# Side-chain swaps in a minibinder for the Otolin-1 C1q domain

This site on the C1q domain of human Otolin-1 asks a binder to cover a β-sheet face of aliphatic and aromatic side chains while accommodating the polar and charged groups around it. Burying the first kind is generally favorable, whereas burying the second carries a cost unless they find new partners. The binder here has 63 residues and meets the site with two helices and their connecting loop. All structures and binding effects below are computed predictions, not laboratory measurements.

Target sequence: ARVPRSAFSAGLSKPFPPPNIPIKFEKILYNDQGNYSPVTGKFNCSIPGTYVFSYHITVRGRPARISLVAQNKKQFKSRETLYGQEIDQASLLVILKLSAGDQVWLEVSKDWNGVYVSAEDDSIFTGFLLYPEETS

Starting binder: SPEKDREEGETVVSQLRWVVEESKETGLMSKAELLEALRLALNFIKDEEAKKIIRELIKEVEQ

A model of the two together, with the target as the first chain:
């Protein structure tokens, strides 16, 4: 049987994103269904269901406090301080149930915006539909 | 209900097989990300047959 698809994977193009707004992952690796917007930095749910979201962020130069935001709430937060280290990674993989129209994005807090990218270091935001909600 | 659990499991397995294959072609998810997602799905899924298939997918990705 045919099962609907929704997925994206996008990389960061500039380090040190501004705080408290969606981080824009402008380097599209996959976005065939068009649900991720590199202009707004938001994934837009078109198919209601249960989703997996993942980020793998290189942290360098500054500490990072990263929030995954969904349904206008900071659902998950992670923190890397770089104490005693030049570079580190912040990562998260979670399941979220979404309704059509829900948006998901990443933010950093204040000047804890050590979210980094270079030719050798990527920072990536990814998501995919695990299980669509049944419709009758 | 056991029938809904089975249907959910079959759908999840279909989606995960697709994600694994797409990742080989486009890099949708890295090997490490795939393994994390597959293991997380084991905690989500109730159907035992679906869990068995997911464990097999994990072995495939680990190779």
């Amino acid at each position: 049987a045919r099962v609907p698809r929704s997925a994206f994977s996008a990389g960061l193009s500039k380090p040190f994103p501004p705080p408290n707004i969606p981080i824009k992952f402008e380097k599209i690796l996959y976005n065939d269904q068009g649900n991720y917007s590199p202009v707004t930095g938001k994934f837009n749910c078109s198919i209601p269901g249960t989703y997996v979201f993942s980020y793998h962020i290189t942290v360098r130069g500054r500490p990072a406090r990263i929030s995954l935001v969904a349904q206008n709430k900071k659902q998950f937060k992670s923190r890397e301080t770089l104490y005693g280290q030049e570079i580190d990674q912040a990562s998260l993989l979670v399941i979220l149930k979404l309704s059509a129209g829900d948006q998901v994005w990443l933010e950093v807090s204040k000047d804890w915006n050590g979210v980094y990218v270079s030719a050798e270091d990527d920072s990536i935001f990814t998501g995919f539909l695990l299980y669509p909600e049944e419709t009758s | 209900s056991p029938e809904k659990d089975r249907e959910e499991g079959e759908t999840v397995v279909s989606q995960l097989r697709w994600v694994v294959e797409e990742s080989k072609e486009t890099g949708l998810m890295s090997k490490a990300e795939l393994l994390e997602a597959l293991r997380l799905a084991l905690n989500f899924i109730k159907d035992e047959e679906a869990k068995k298939i997911i464990r097999e997918l994990i072995k495939e990705v680990e190779q």

Binder helix 1 runs from target Y131 across L130 and F128 to Y30, the loop meets target S9, and helix 2 covers target H56, L93 and I95. Swaps always refer to the binder. Each design is built on and compared with the baseline, the best design so far.

## 1. F44Y

The F44Y design ranks far lower than the starting binder. Binder F44 rests against target T50, I95 and L130, but with tyrosine the complex cannot be modelled reliably. The added hydroxyl may be hard to accommodate in these largely nonpolar surroundings.

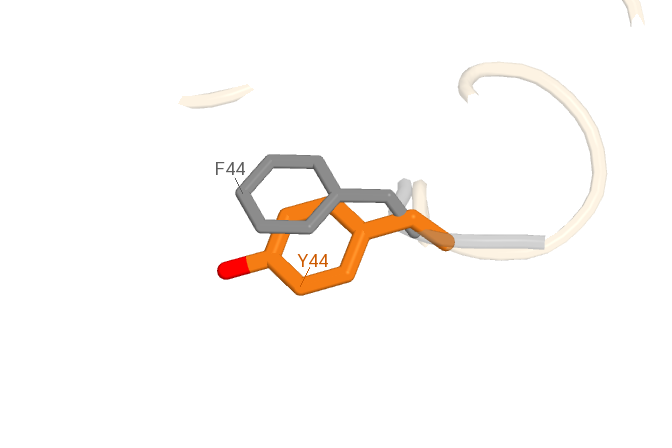
F44Y with the old binder overlaid on the new pose, old side chain gray and new orange; target residues, otherwise blue, are too distant to draw. Here and below, any dashes link polar atoms that lie close in one sampled model; the text counts only contacts that most of the models share.

## 2. M29V and A37Y

Together, M29V and A37Y rank far lower. Binder M29 lies against target T126 and F128, and binder A37 also touches F128; the variant has no dependable placement. Tyrosine may crowd a space suited to alanine, or valine may lack methionine's reach.

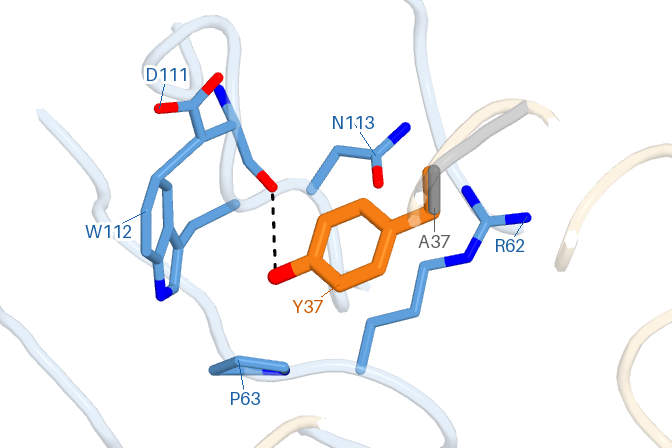
A37Y with the old binder overlaid on the new pose, near target R62, P63 and W112.

## 3. N43D

N43D leaves the ranking about the same and is not kept. Neither side chain touches the target consistently, which probably explains why the added charge is tolerated.

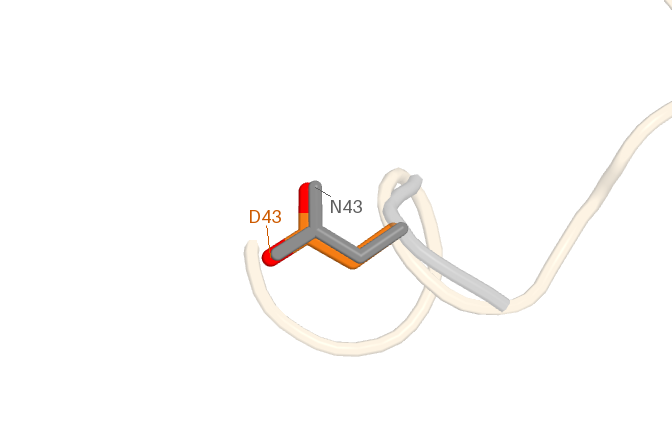
N43D, with no target residue near enough to draw.

## 4. T11M, Q15N, E33I and L40V

With T11M, Q15N, E33I and L40V, the design ranks lower. Binder Q15 hydrogen-bonds to target R5 and the backbone of P4 and L129, whereas N15 here only grazes them. Binder V40 loses target V94, while M11 and I33 keep their predecessors' partners. The lost contacts may contribute, but no single swap can be blamed.

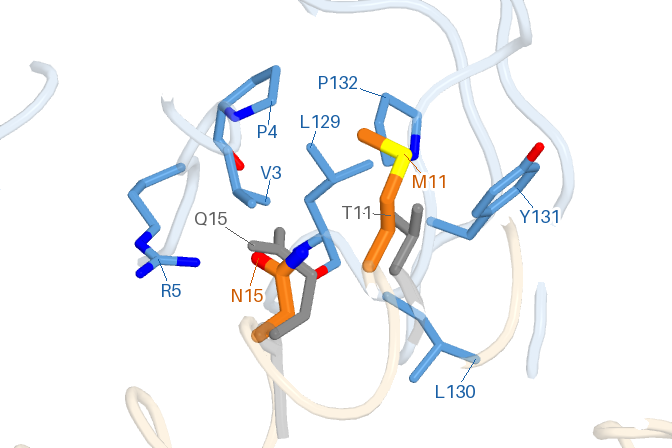
Q15N and T11M beside target V3, P4, R5 and L129 through P132.

## 5. A32R and A41V

The pair A32R and A41V ranks far higher and becomes the baseline. Neither alanine has a steady target contact, nor does R32 in this model, but binder V41 reaches target L130. Fuller nonpolar coverage of that leucine is a plausible explanation, although the swaps are not tested separately. Binder E36 also gains a hydrogen bond to target H56.

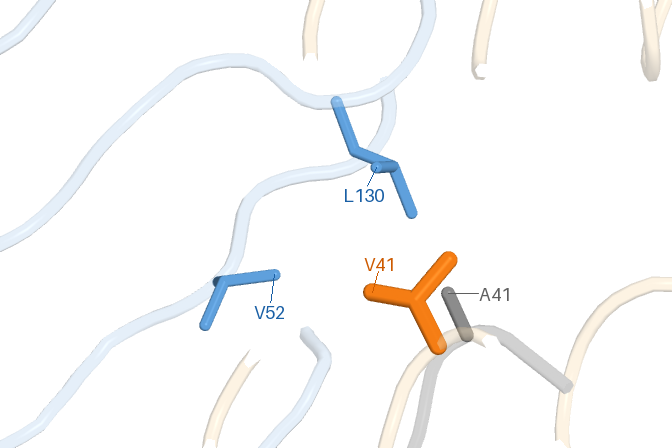
A41V beside target V52 and L130.

## 6. E8I, Q15W, L16F and W18D

Combining E8I, Q15W, L16F and W18D gives a design that ranks far lower. In the baseline, binder E8 touches target Y131, Q15 bonds to the target backbone, L16 covers target F128 and L130, and W18 lies against target R5, A7 and Y30. The variant's position is too uncertain to assign contacts. Crowding, lost hydrogen bonds and lost aromatic surface could all play a part.

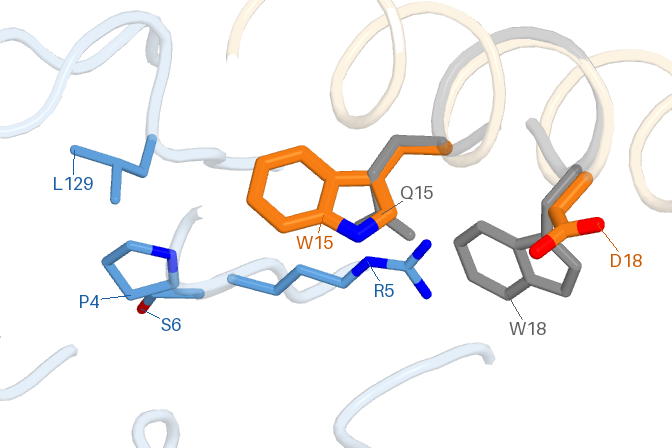
Q15W and W18D with the old binder overlaid on the new pose, near target P4, R5, S6 and L129.

## 7. V19M

V19M ranks lower. Both side chains contact target F128, so the contacts offer no clear explanation. Compact valine may fit against the ring better than longer, more flexible methionine.

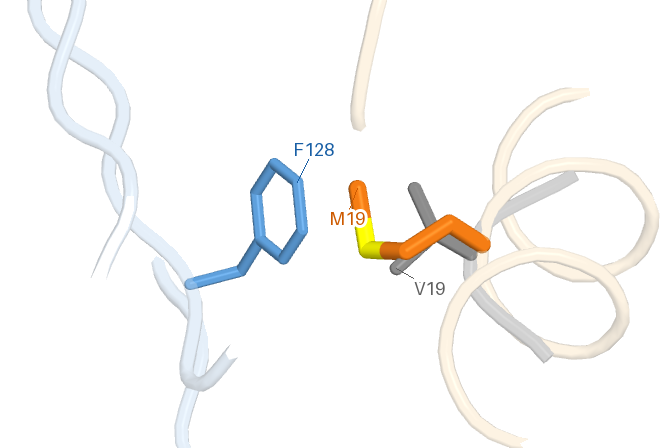
V19M beside target F128.

## 8. L28M

The loop swap L28M ranks higher and is carried forward. Methionine retains leucine's contacts with target A7 and Y30 and its backbone hydrogen bond to target S9, while giving up target F8. No new contact accounts for the gain; an unbranched chain may simply settle more easily here.

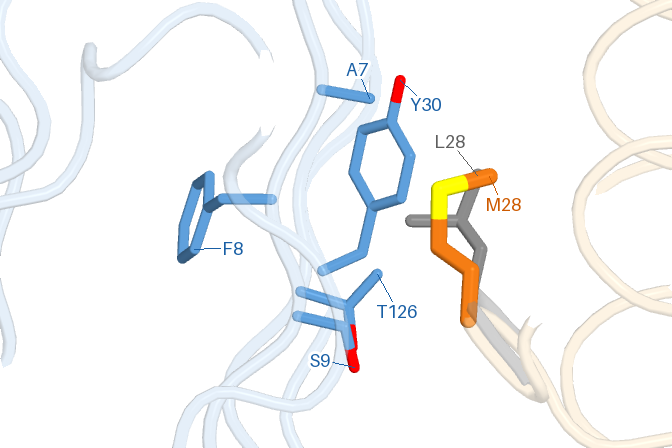
L28M among target A7, F8, S9, Y30 and T126.

## 9. W18D

On its own, W18D ranks far lower. The binder's indole spans target R5, A7 and Y30, and with aspartate no trustworthy complex emerges. A small carboxylate presumably cannot replace that broad surface, even with an arginine nearby. This swap could be enough to explain design 6, though that does not clear the others.

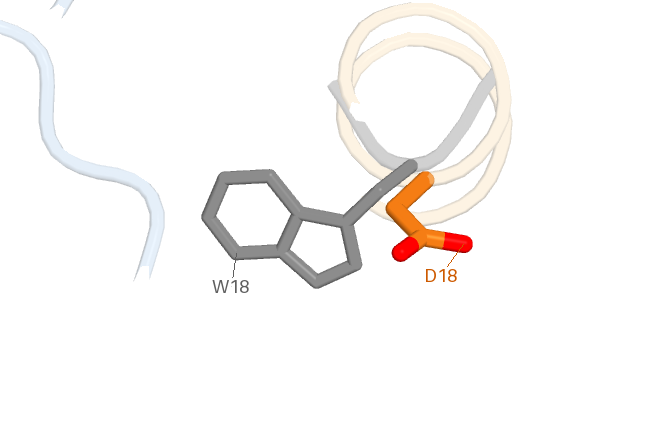
W18D with the old binder overlaid on the new pose and no target residue within drawing range.

## 10. T11M, S14E, G27L and R32T

The design carrying T11M, S14E, G27L and R32T ranks slightly lower. Binder M11 adds target P132, E14 settles against target V3, and L27, like glycine, only brushes target L29. Binder R32 hydrogen-bonds to target Q89 in the current baseline, and T32 loses that link. Gains and losses may nearly cancel.

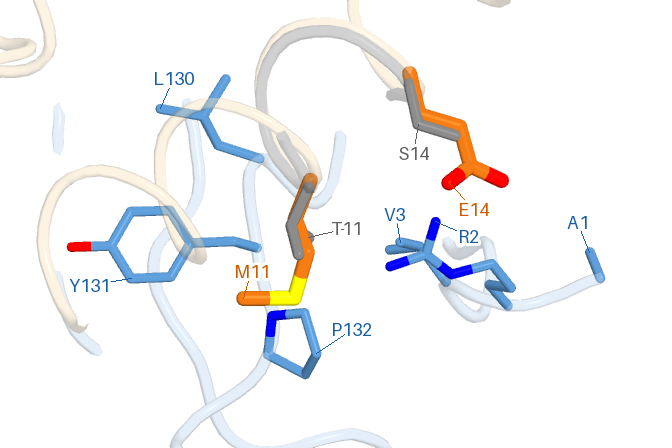
T11M and S14E near target R2, V3, Y131 and P132.

## 11. Q15I

With Q15I, the binder ranks far lower. Glutamine touches target V3 and L130 and hydrogen-bonds to the backbone of P4 and L129; the isoleucine variant cannot be placed with confidence. Its branched hydrocarbon side chain cannot make such bonds, suggesting that the target backbone needs a polar partner here.

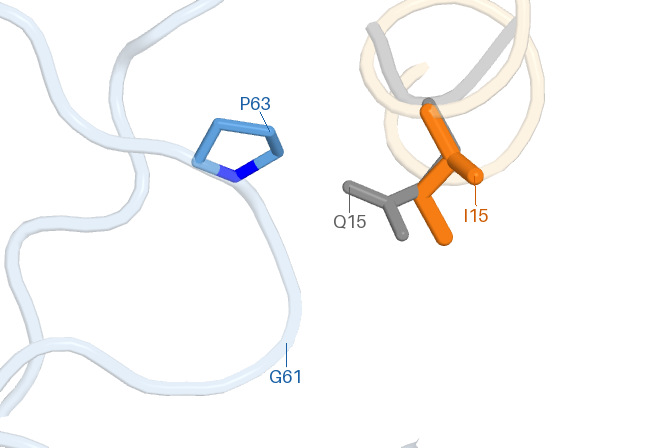
Q15I with the old binder overlaid on the new pose, near target G61 and P63.

## 12. Q15N and L40V

Q15N with L40V ranks about level with the baseline, which stays in place. Binder N15 hydrogen-bonds to the backbone of target L130 instead of P4 and L129, so the shorter amide seems able to do a similar job. Binder V40 keeps target L93 and I95 but loses V94. The pair's neutrality here suggests that design 4 suffers from its other swaps or its different background.

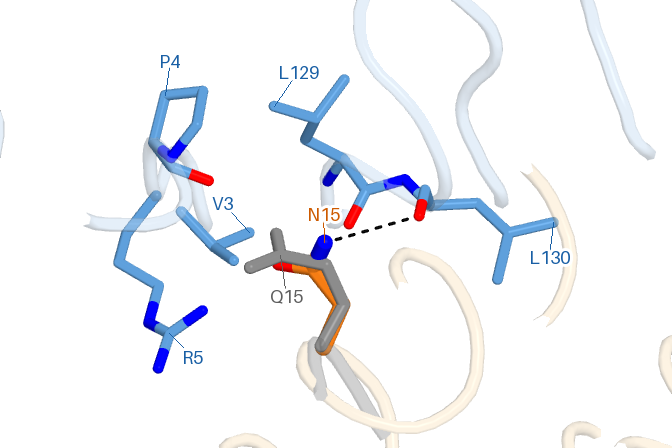
Q15N beside target V3, P4, R5, L129 and L130.

## 13. T11W, S14L, E22M and G27F

The set T11W, S14L, E22M and G27F ranks lower. Binder W11 adds target P4 and P132, and M22 keeps target Y30 while removing a negative charge near target D32. Binder L14 and F27 hardly reach the target. Meanwhile, binder Q15 loses its bond to the target L129 backbone, and T26 loses target Y30. The added bulk may disturb existing contacts, but the cause is not isolated.

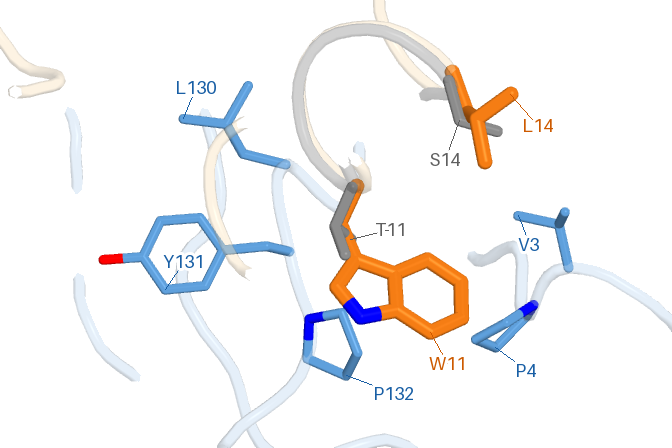
T11W and S14L near target V3, P4, L130, Y131 and P132.

## 14. E8I, T11M, Q15N and E33T

Made together, E8I, T11M, Q15N and E33T rank higher, and all enter the baseline. Binder I8 offers target Y131 a nonpolar neighbor, M11 extends to target P132, and N15 bonds to the target L130 backbone. Binder T33 hydrogen-bonds to target H56, replacing glutamate's bond to T126. Elsewhere, binder K4 gains a salt bridge to target E134, and S14 a hydrogen bond to target R5. Any of these changes may contribute.

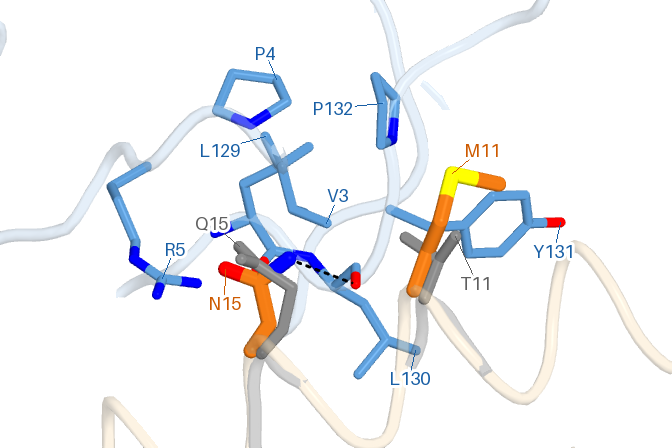
Q15N and T11M with target V3, P4, R5 and L129 through P132.

## 15. N15Q

The reverse swap N15Q ranks about the same, so N15 stays. Glutamine again bonds to the backbone of target P4 and L129, while binder S14 loses target V3 and R5. The amides appear interchangeable here, which points to the other swaps as the source of the gain in design 14.

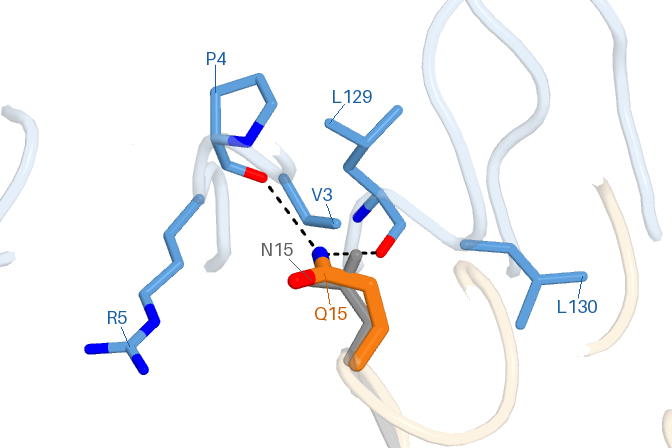
N15Q beside target V3, P4, R5, L129 and L130.

## The best design and what the target wants

Design 14 is the best overall and ranks far higher than the start. It carries E8I, T11M, Q15N, L28M, A32R, E33T and A41V.

Final binder: SPEKDREIGEMVVSNLRWVVEESKETGMMSKRTLLEALRLVLNFIKDEEAKKIIRELIKEVEQ

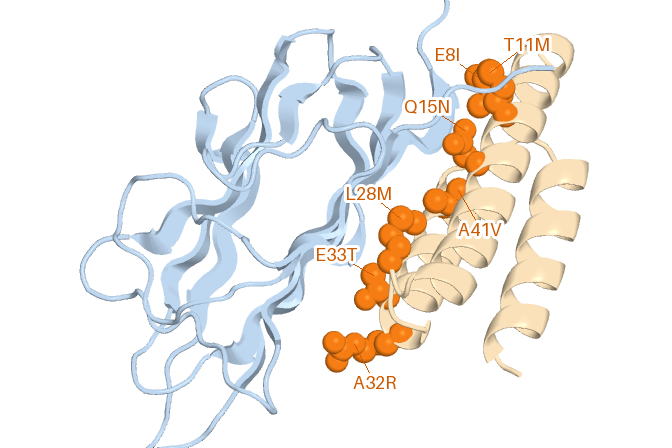
The final complex, with the target pale blue, the binder pale orange and side chains that differ from the start as orange spheres.

The predictions favor a closely fitted nonpolar center. Binder V12, L16, V41 and F44 surround target L130, binder V19, M29 and A37 cover target F128, and binder L40 lies over target L93 and I95. Beside target A7 and Y30, they favor a broad aromatic at binder position 18 and methionine over leucine at 28.

At the margins, the models prefer an amide at binder position 15, either glutamine or asparagine, to pair with the target backbone. Nonpolar binder I8 and M11 near target Y131, and polar binder R32 and T33 near target H56, are supported only in combination with other swaps.

The changes to avoid, by these predictions, are a hydroxyl on binder F44, aspartate at 18, isoleucine at 15 and methionine at 19. Tyrosine at 37 and valine at 29 are suspect as a pair, and large side chains at 27 find almost nothing to touch. Nonpolar surface appears to help predicted binding where it fits the sheet and leaves the target's backbone groups paired.